# Designing a nanobody against SdhE

The target is the bacterial FAD assembly factor SdhE.

Target sequence: MNDLETDARRTLWRSRRGLLELDLLLPPFTRARYQLLDAAERAAYRALLEREDTEIWSWLQHRTTPDAPELLSIVEAILRFNTCAAQHAELN

Starting nanobody, numbered sequentially rather than by an antibody scheme: QVQLQESGGGLVQAGGSLRLSCAASGSTYPLILMGWYRQAPGKQREFVAISGVDGTRYAGSVKGRFTISRDNAKNTVYLQMNSLEPEDTAVYYCNVWDLYGSYWGQGTQVTVSA

The predicted pose of the binder on its target:
């Protein structure tokens, strides 16, 4: 197993959250998109996962905005992924 | 503005089944999370089941007896409730979430008689 695969498996585990909404939004993004991210984006996602559940959830709900552009970018990627998945399911 | 229409509640004997439906209309964005909560008299509203685009979760008290499903073409979420017990008696609320907000139904009464 290479370093990226090991990193992805660990990151998937850390994307499991106690807050129900996050547990439904973060692991699917991690499974589908994490290994396709570049190194800077992966680092930003790992940094996002270090934050408290309520803070992450407030970003995803547009109640607050992350204080760093790389965190904002990854929040938007999470939202785009889940919106696209929902839209694809509607069309099928 | 998203509007929710719930149906399927009623009175049933213990051991029976009911199927709840909740149809969402007026949504501009895909519905990402859809779920069910319930509130019995004198108690706090409690989680029952939720469906994301890729996964479902259940409260421990209903797991194995209740099944959530969704029809994305109709923007409708269902709750199949089997092996009903008197403790399942409550008002059941539909909750859906899109990119910009969450929306609640008016609730439907489910009453399970002994």
């Amino acid at each position: 197993m290479n370093d990226l695969e090991t990193d992805a498996r660990r990151t998937l585990w850390r994307s499991r959250r106690g807050l129900l909404e996050l547990d439904l939004l973060l692991p699917p993004f991690t499974r589908a998109r994490y290994q396709l991210l570049d190194a800077a984006e992966r680092a930003a996602y790992r940094a996002l996962l270090e934050r408290e559940d309520t803070e992450i959830w407030s970003w995803l709900q547009h109640r607050t905005t992350p204080d760093a552009p790389e965190l904002l970018s990854i929040v938007e990627a999470i939202l785009r992924f889940n919106t696209c998945a929902a839209q694809h399911a509607e069309l099928n | 503005q998203v509007q929710l229409q719930e149906s399927g509640g009623g009175l049933v004997q213990a051991g029976g089944s009911l199927r709840l439906s909740c149809a969402a209309s007026g949504s501009t964005y895909p519905l990402i999370l859809m779920g069910w909560y319930r509130q019995a008299p004198g108690k706090q509203r409690e989680f029952v089941a939720i469906s994301g685009v890729d996964g479902t979760r259940y409260a421990g008290s209903v797991k194995g007896r209740f099944t959530i499903s969704r029809d994305n073409a109709k923007n409708t979420v269902y709750l199949q409730m089997n092996s009903l017990e008197p403790e399942d008696t409550a008002v059941y609320y539909c909750n859906v979430w899109d990119l910009y907000g969450s929306y609640w139904g008016q609730g439907t009464q489910v009453t399970v008689s002994a």

Every structure and every effect on binding described here is a computational prediction, not a measurement.

## Round 1: P30F

P30F, in the binder's CDR1 loop, is predicted to weaken binding relative to the starting design. The proline rests against T83, A86 and Q87 on a target helix. With phenylalanine there, the nanobody cannot be placed on the target with confidence. Proline is compact and restricts the backbone, so a large aromatic replacement may disturb both the fit and the shape of the loop. The starting design remains the current lead.

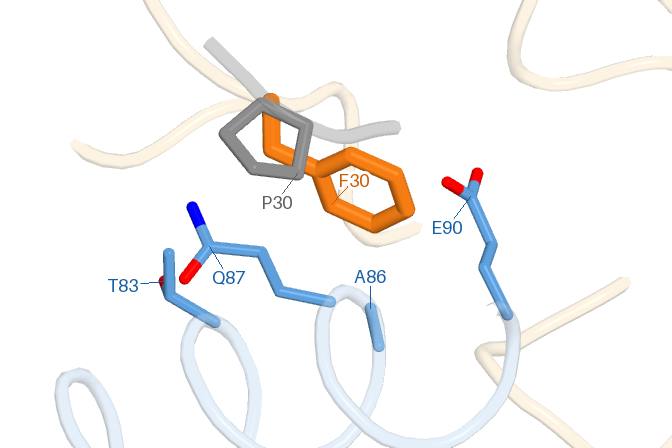
P30F beside target T83, A86, Q87 and E90, with the old side chain in gray, the new one in orange and target residues in blue. Only one of the repeated predictions is pictured each time, with dashes for its possible hydrogen bonds; the description keeps to bonds found in a majority of the models.

## Round 2: G52L

With G52L in CDR2, predicted binding is greatly reduced. The glycine only grazes target L24, and the leucine variant has no reliable bound arrangement. A light contact does not always mean that there is room to fill: this position may lack space for a side chain, or may need backbone angles that glycine adopts most easily. The substitution is dropped.

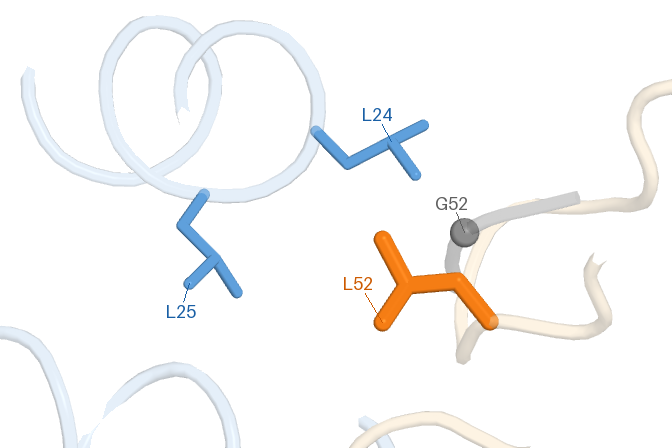
G52L with target L24 and L25.

## Round 3: D54E

D54E, also in CDR2, is predicted to strengthen binding. The aspartate forms a salt bridge with target R31. Glutamate keeps that pairing and also lies against target P28, while binder I32 gains contacts with target N82 and T83. The charge is the same, so the extra methylene group may let the acid reach its partner while the neighboring loops settle more comfortably. This variant becomes the current lead.

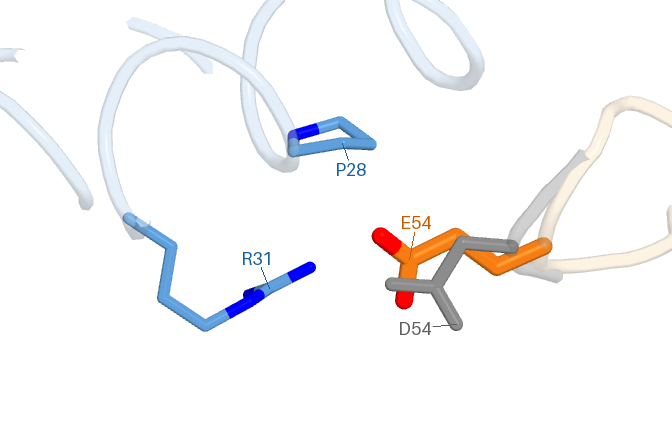
D54E with target P28 and R31.

## Round 4: P30I

Predicted binding falls sharply with P30I in CDR1. Isoleucine still meets target A86 and Q87 but lacks proline's contact with target T83, which binder I32 also loses. A hydrophobic side chain alone is evidently not enough here, and the shape or backbone restraint of the proline ring may be what matters. The current lead keeps P30.

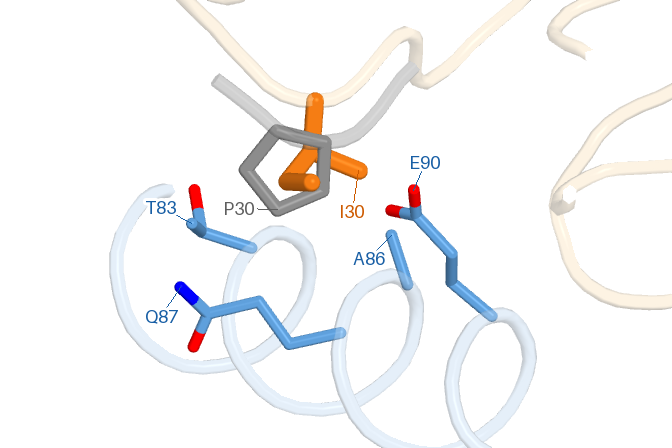
P30I with target T83, A86, Q87 and E90.

## Round 5: L33V

L33V in CDR1 is predicted to diminish binding greatly. In the current lead, the leucine nestles against target E21, L24 and L25, whereas the valine variant yields no dependable model of the complex. Valine is shorter and branches closer to the backbone, so it probably cannot reach across the two target leucines in the same way. L33 stays.

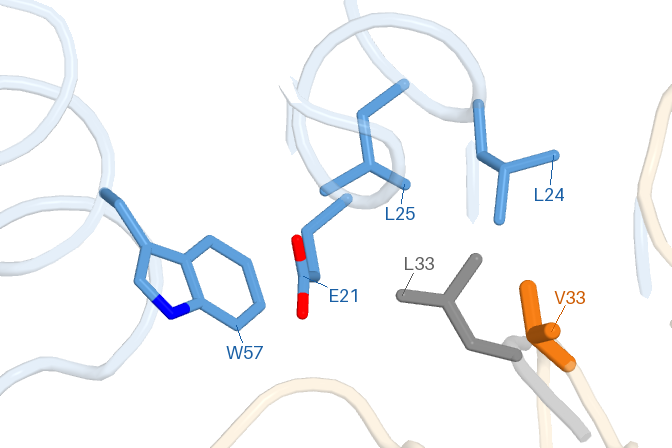
L33V with target E21, L24, L25 and W57.

## Round 6: I32Y

I32Y in CDR1 leaves predicted binding essentially unchanged. Isoleucine touches target N82 and T83, while tyrosine finds no consistent partner and the nanobody sits differently on the target. A similar outcome can therefore hide a different arrangement, and it does not show that tyrosine does the job of isoleucine. The current lead is retained.

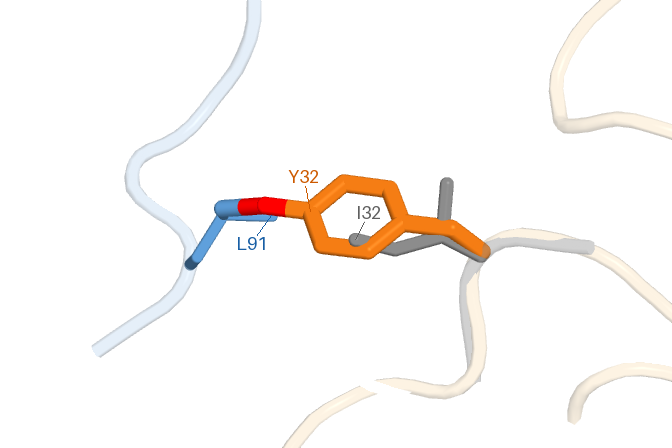
I32Y near target L91, with the old binder superimposed on the new pose.

## Round 7: I50F

The CDR2 substitution I50F is predicted to weaken binding substantially. Isoleucine makes a hydrophobic contact with target L24, but with phenylalanine the nanobody's placement becomes uncertain. Both side chains are nonpolar, which points to size and shape: a broad, rigid ring may not fit where the smaller branched chain does. The substitution is not kept.

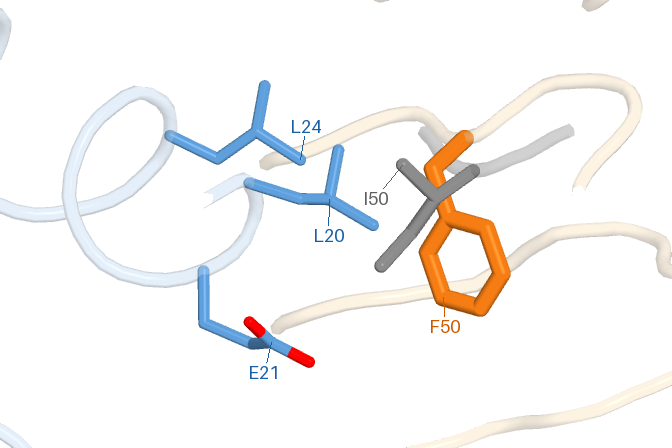
I50F with target L20, E21 and L24.

## Round 8: I32P

Predicted binding is much reduced by I32P. The isoleucine lies against target N82 and T83, and no trustworthy complex emerges once it becomes proline. Tyrosine gives up those same contacts at little predicted cost, so their loss is unlikely to be the whole explanation. Proline removes a backbone NH and limits rotation, which may distort CDR1. I32 remains in the current lead.

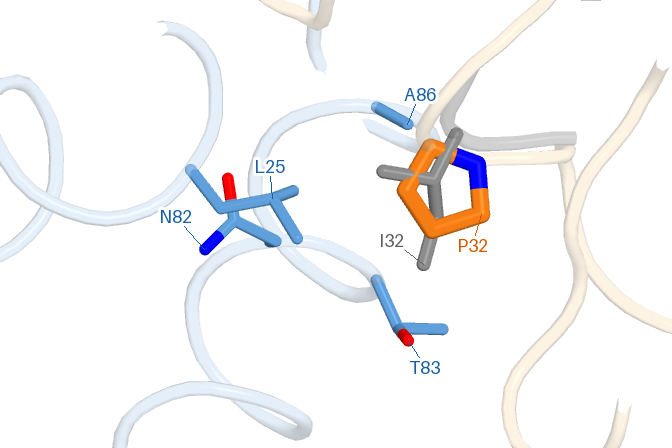
I32P with target L25, N82, T83 and A86.

## Round 9: L99F

L99F, in CDR3, is predicted to diminish binding. The leucine side chain rests on target L79, and its backbone forms a hydrogen bond with target H62. Phenylalanine holds no lasting contact, and the nanobody shifts. Binder I32 loses target T83, while binder E54 loses both its contact with target P28 and its salt bridge with target R31.

The ring may be too bulky for the leucine's site, with effects that spread to the other two loops. The current lead keeps L99.

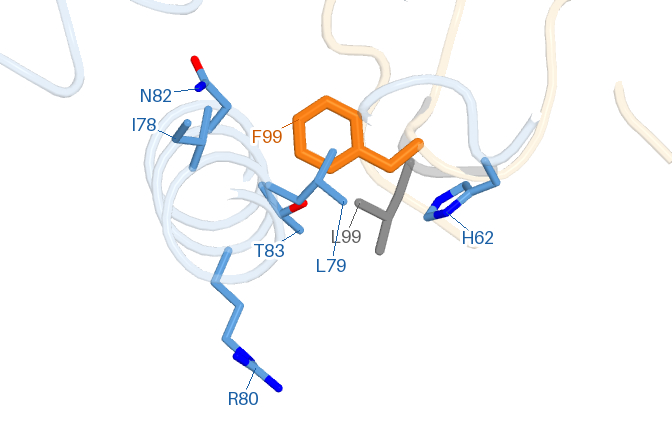
L99F with target H62, I78, L79, R80, N82 and T83.

## Round 10: G55P

G55P in CDR2 brings a large reduction in predicted binding. The glycine makes only a glancing contact with target L24, yet the proline variant has no well-defined position on the target. Exchanging the most flexible residue for the most constrained may prevent the turn that arranges the nearby CDR2 side chains. The variant is set aside.

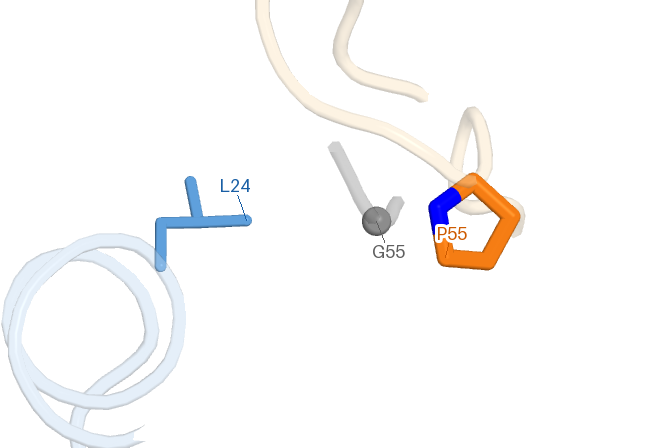
G55P with target L24.

## Round 11: Y100D

Predicted binding is improved by Y100D in CDR3. In the current lead, the tyrosine only brushes target H62. Aspartate has no persistent target contact, and the hydrogen bond from the backbone of binder L99 to target H62 disappears as well. These contacts do not explain the gain, although a small charged residue may suit a position that does little packing. The current lead now carries D54E+Y100D.

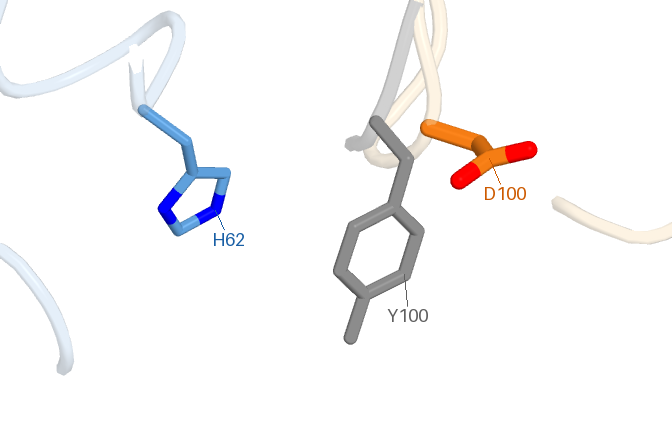
Y100D with target H62.

## Round 12: V53T

V53T in CDR2 is predicted to weaken binding severely. Valine and threonine both sit against target A85 and A86, so the partners are the same. The two residues have similar shapes, but threonine replaces a methyl group with a hydroxyl. Alanine side chains offer no hydrogen bond, so the likely cost is drawing a polar group out of water and onto a nonpolar surface. V53 is retained.

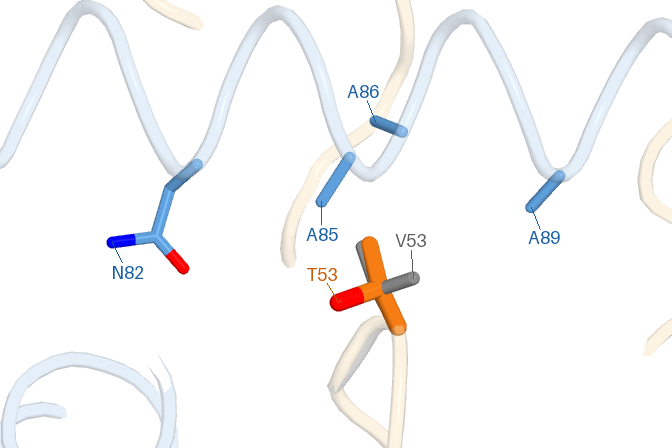
V53T with target N82, A85, A86 and A89.

## Round 13: P30V

With P30V, predicted binding is strongly reduced. Valine preserves the contacts with target T83, A86 and Q87, and binder L99 even regains its backbone hydrogen bond to target H62, so the contacts do not account for the loss. Phenylalanine, isoleucine and valine all fare worse than proline, which suggests that its ring holds CDR1 in a favorable shape. The current lead stands.

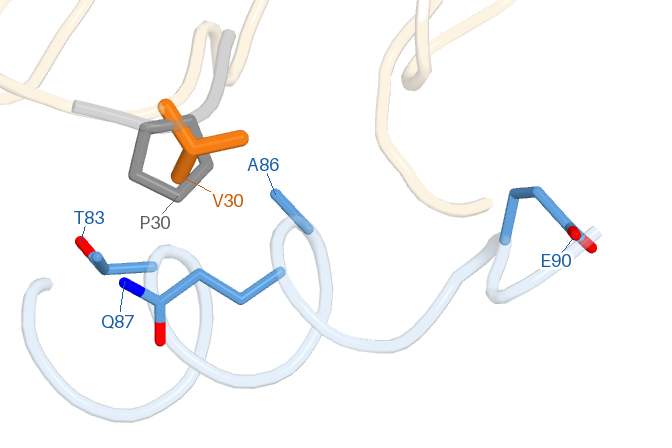
P30V with target T83, A86, Q87 and E90.

## Round 14: E54D

E54D, which restores the starting residue in CDR2, is predicted to diminish binding greatly. Both acids touch target P28 and form a salt bridge with target R31. The contact with target P28 gained in round 3 therefore cannot by itself explain the preference for glutamate. That preference holds with either tyrosine or aspartate at binder position 100, perhaps because the longer chain allows a less strained geometry. E54 stays in the current lead.

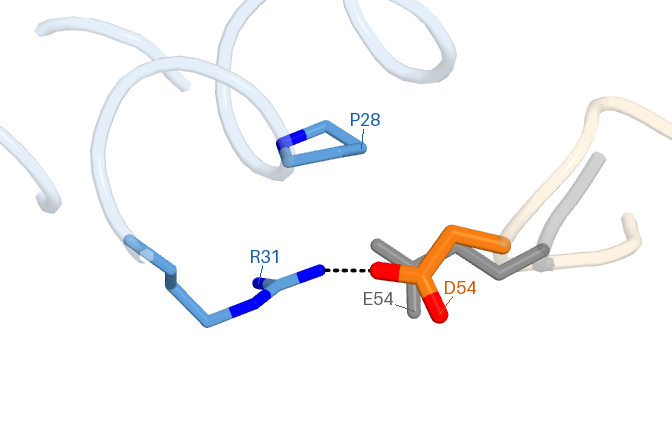
E54D with target P28 and R31.

## Round 15: G55W

Predicted binding drops steeply with G55W in CDR2. Glycine scarcely meets target L24, and the tryptophan variant gives no convincing bound structure. Proline and tryptophan are very different residues with similar outcomes here, which suggests a need for glycine's backbone freedom, its small size or both. The substitution is discarded.

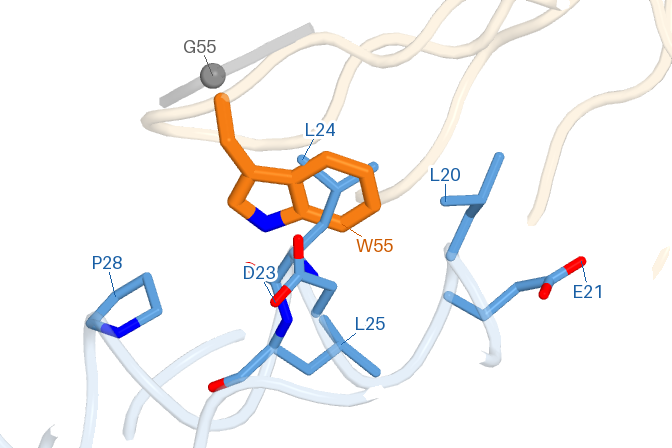
G55W with target L20, E21, D23, L24, L25 and P28, the variant superimposed on the earlier design's pose.

## Round 16: W97L

W97L in CDR3 is predicted to boost binding greatly. Tryptophan lies against target L25, W57 and L79, whereas leucine keeps only target W57 from that set and adds target Q61. Elsewhere, binder P30 reaches target E90, binder L33 meets target W57, and Y37 of the binder's framework forms a hydrogen bond with target E21. In exchange, binder E54 loses its salt bridge with target R31, and binder N72 parts from target A89.

The smaller side chain may let the nanobody settle more snugly against the target helices while keeping a hydrophobic contact at this position. This variant becomes the current lead.

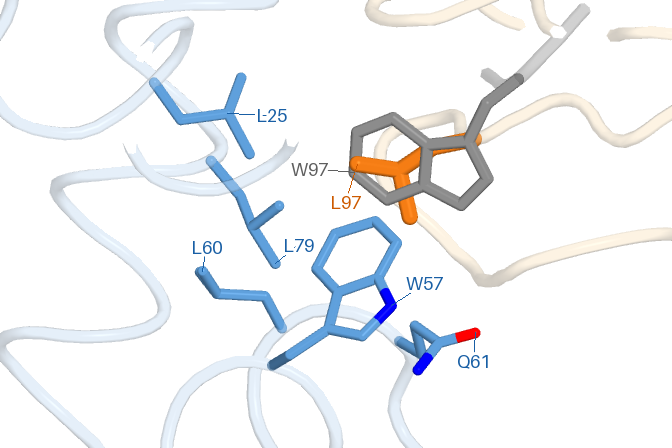
W97L with target L25, W57, L60, Q61 and L79.

## The resulting design

The best design overall is that of round 16, which carries D54E+W97L+Y100D. Its predicted binding is greatly improved over the start, and its interface is modelled with confidence.

Final sequence: QVQLQESGGGLVQAGGSLRLSCAASGSTYPLILMGWYRQAPGKQREFVAISGVEGTRYAGSVKGRFTISRDNAKNTVYLQMNSLEPEDTAVYYCNVLDLDGSYWGQGTQVTVSA

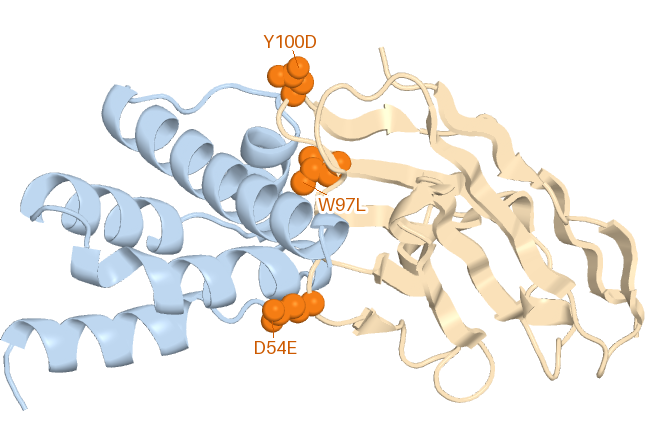
The whole final complex, with the target in pale blue, the binder in pale orange and the side chains of D54E+W97L+Y100D as orange spheres.

## What SdhE wants from a binder

The predictions favor closely fitted, mostly nonpolar side chains against the target's helices. Around target L20, E21, L24 and L25, the packing comes from binder L33, F47, I50 and R57. Size appears to matter in both directions, since leucine is preferred to the smaller valine at binder position 33, and isoleucine to the larger phenylalanine at 50. Two target acids find polar partners there: D23 pairs with binder R57, and E21 forms a hydrogen bond with binder Y37. Binder Y37, F47 and R57 are never varied, so their roles rest on the modelled contacts alone.

Along the target helix from N82 to E90, binder P30, I32 and V53 carry the interface. The predictions favor proline at 30 and a small nonpolar side chain at 53. Position 32 tolerates tyrosine, though with a different pose.

In CDR3, the predictions favor leucine over the aromatic alternative at both 97 and 99. In the final model, binder L97 meets target W57 and Q61, and binder S102 forms a hydrogen bond with that same glutamine. Binder L99 rests on target L79 and R80 and again shows its backbone hydrogen bond to target H62. Glutamate at binder position 54 and aspartate at 100 are each preferred when tested, although neither is among the main contacts of the final interface.

On the binder, the predictions argue against replacing G52, G55 or P30, introducing proline at 32, putting phenylalanine at 50 or 99, shortening the side chain at 33 or 54, and adding a hydroxyl at 53.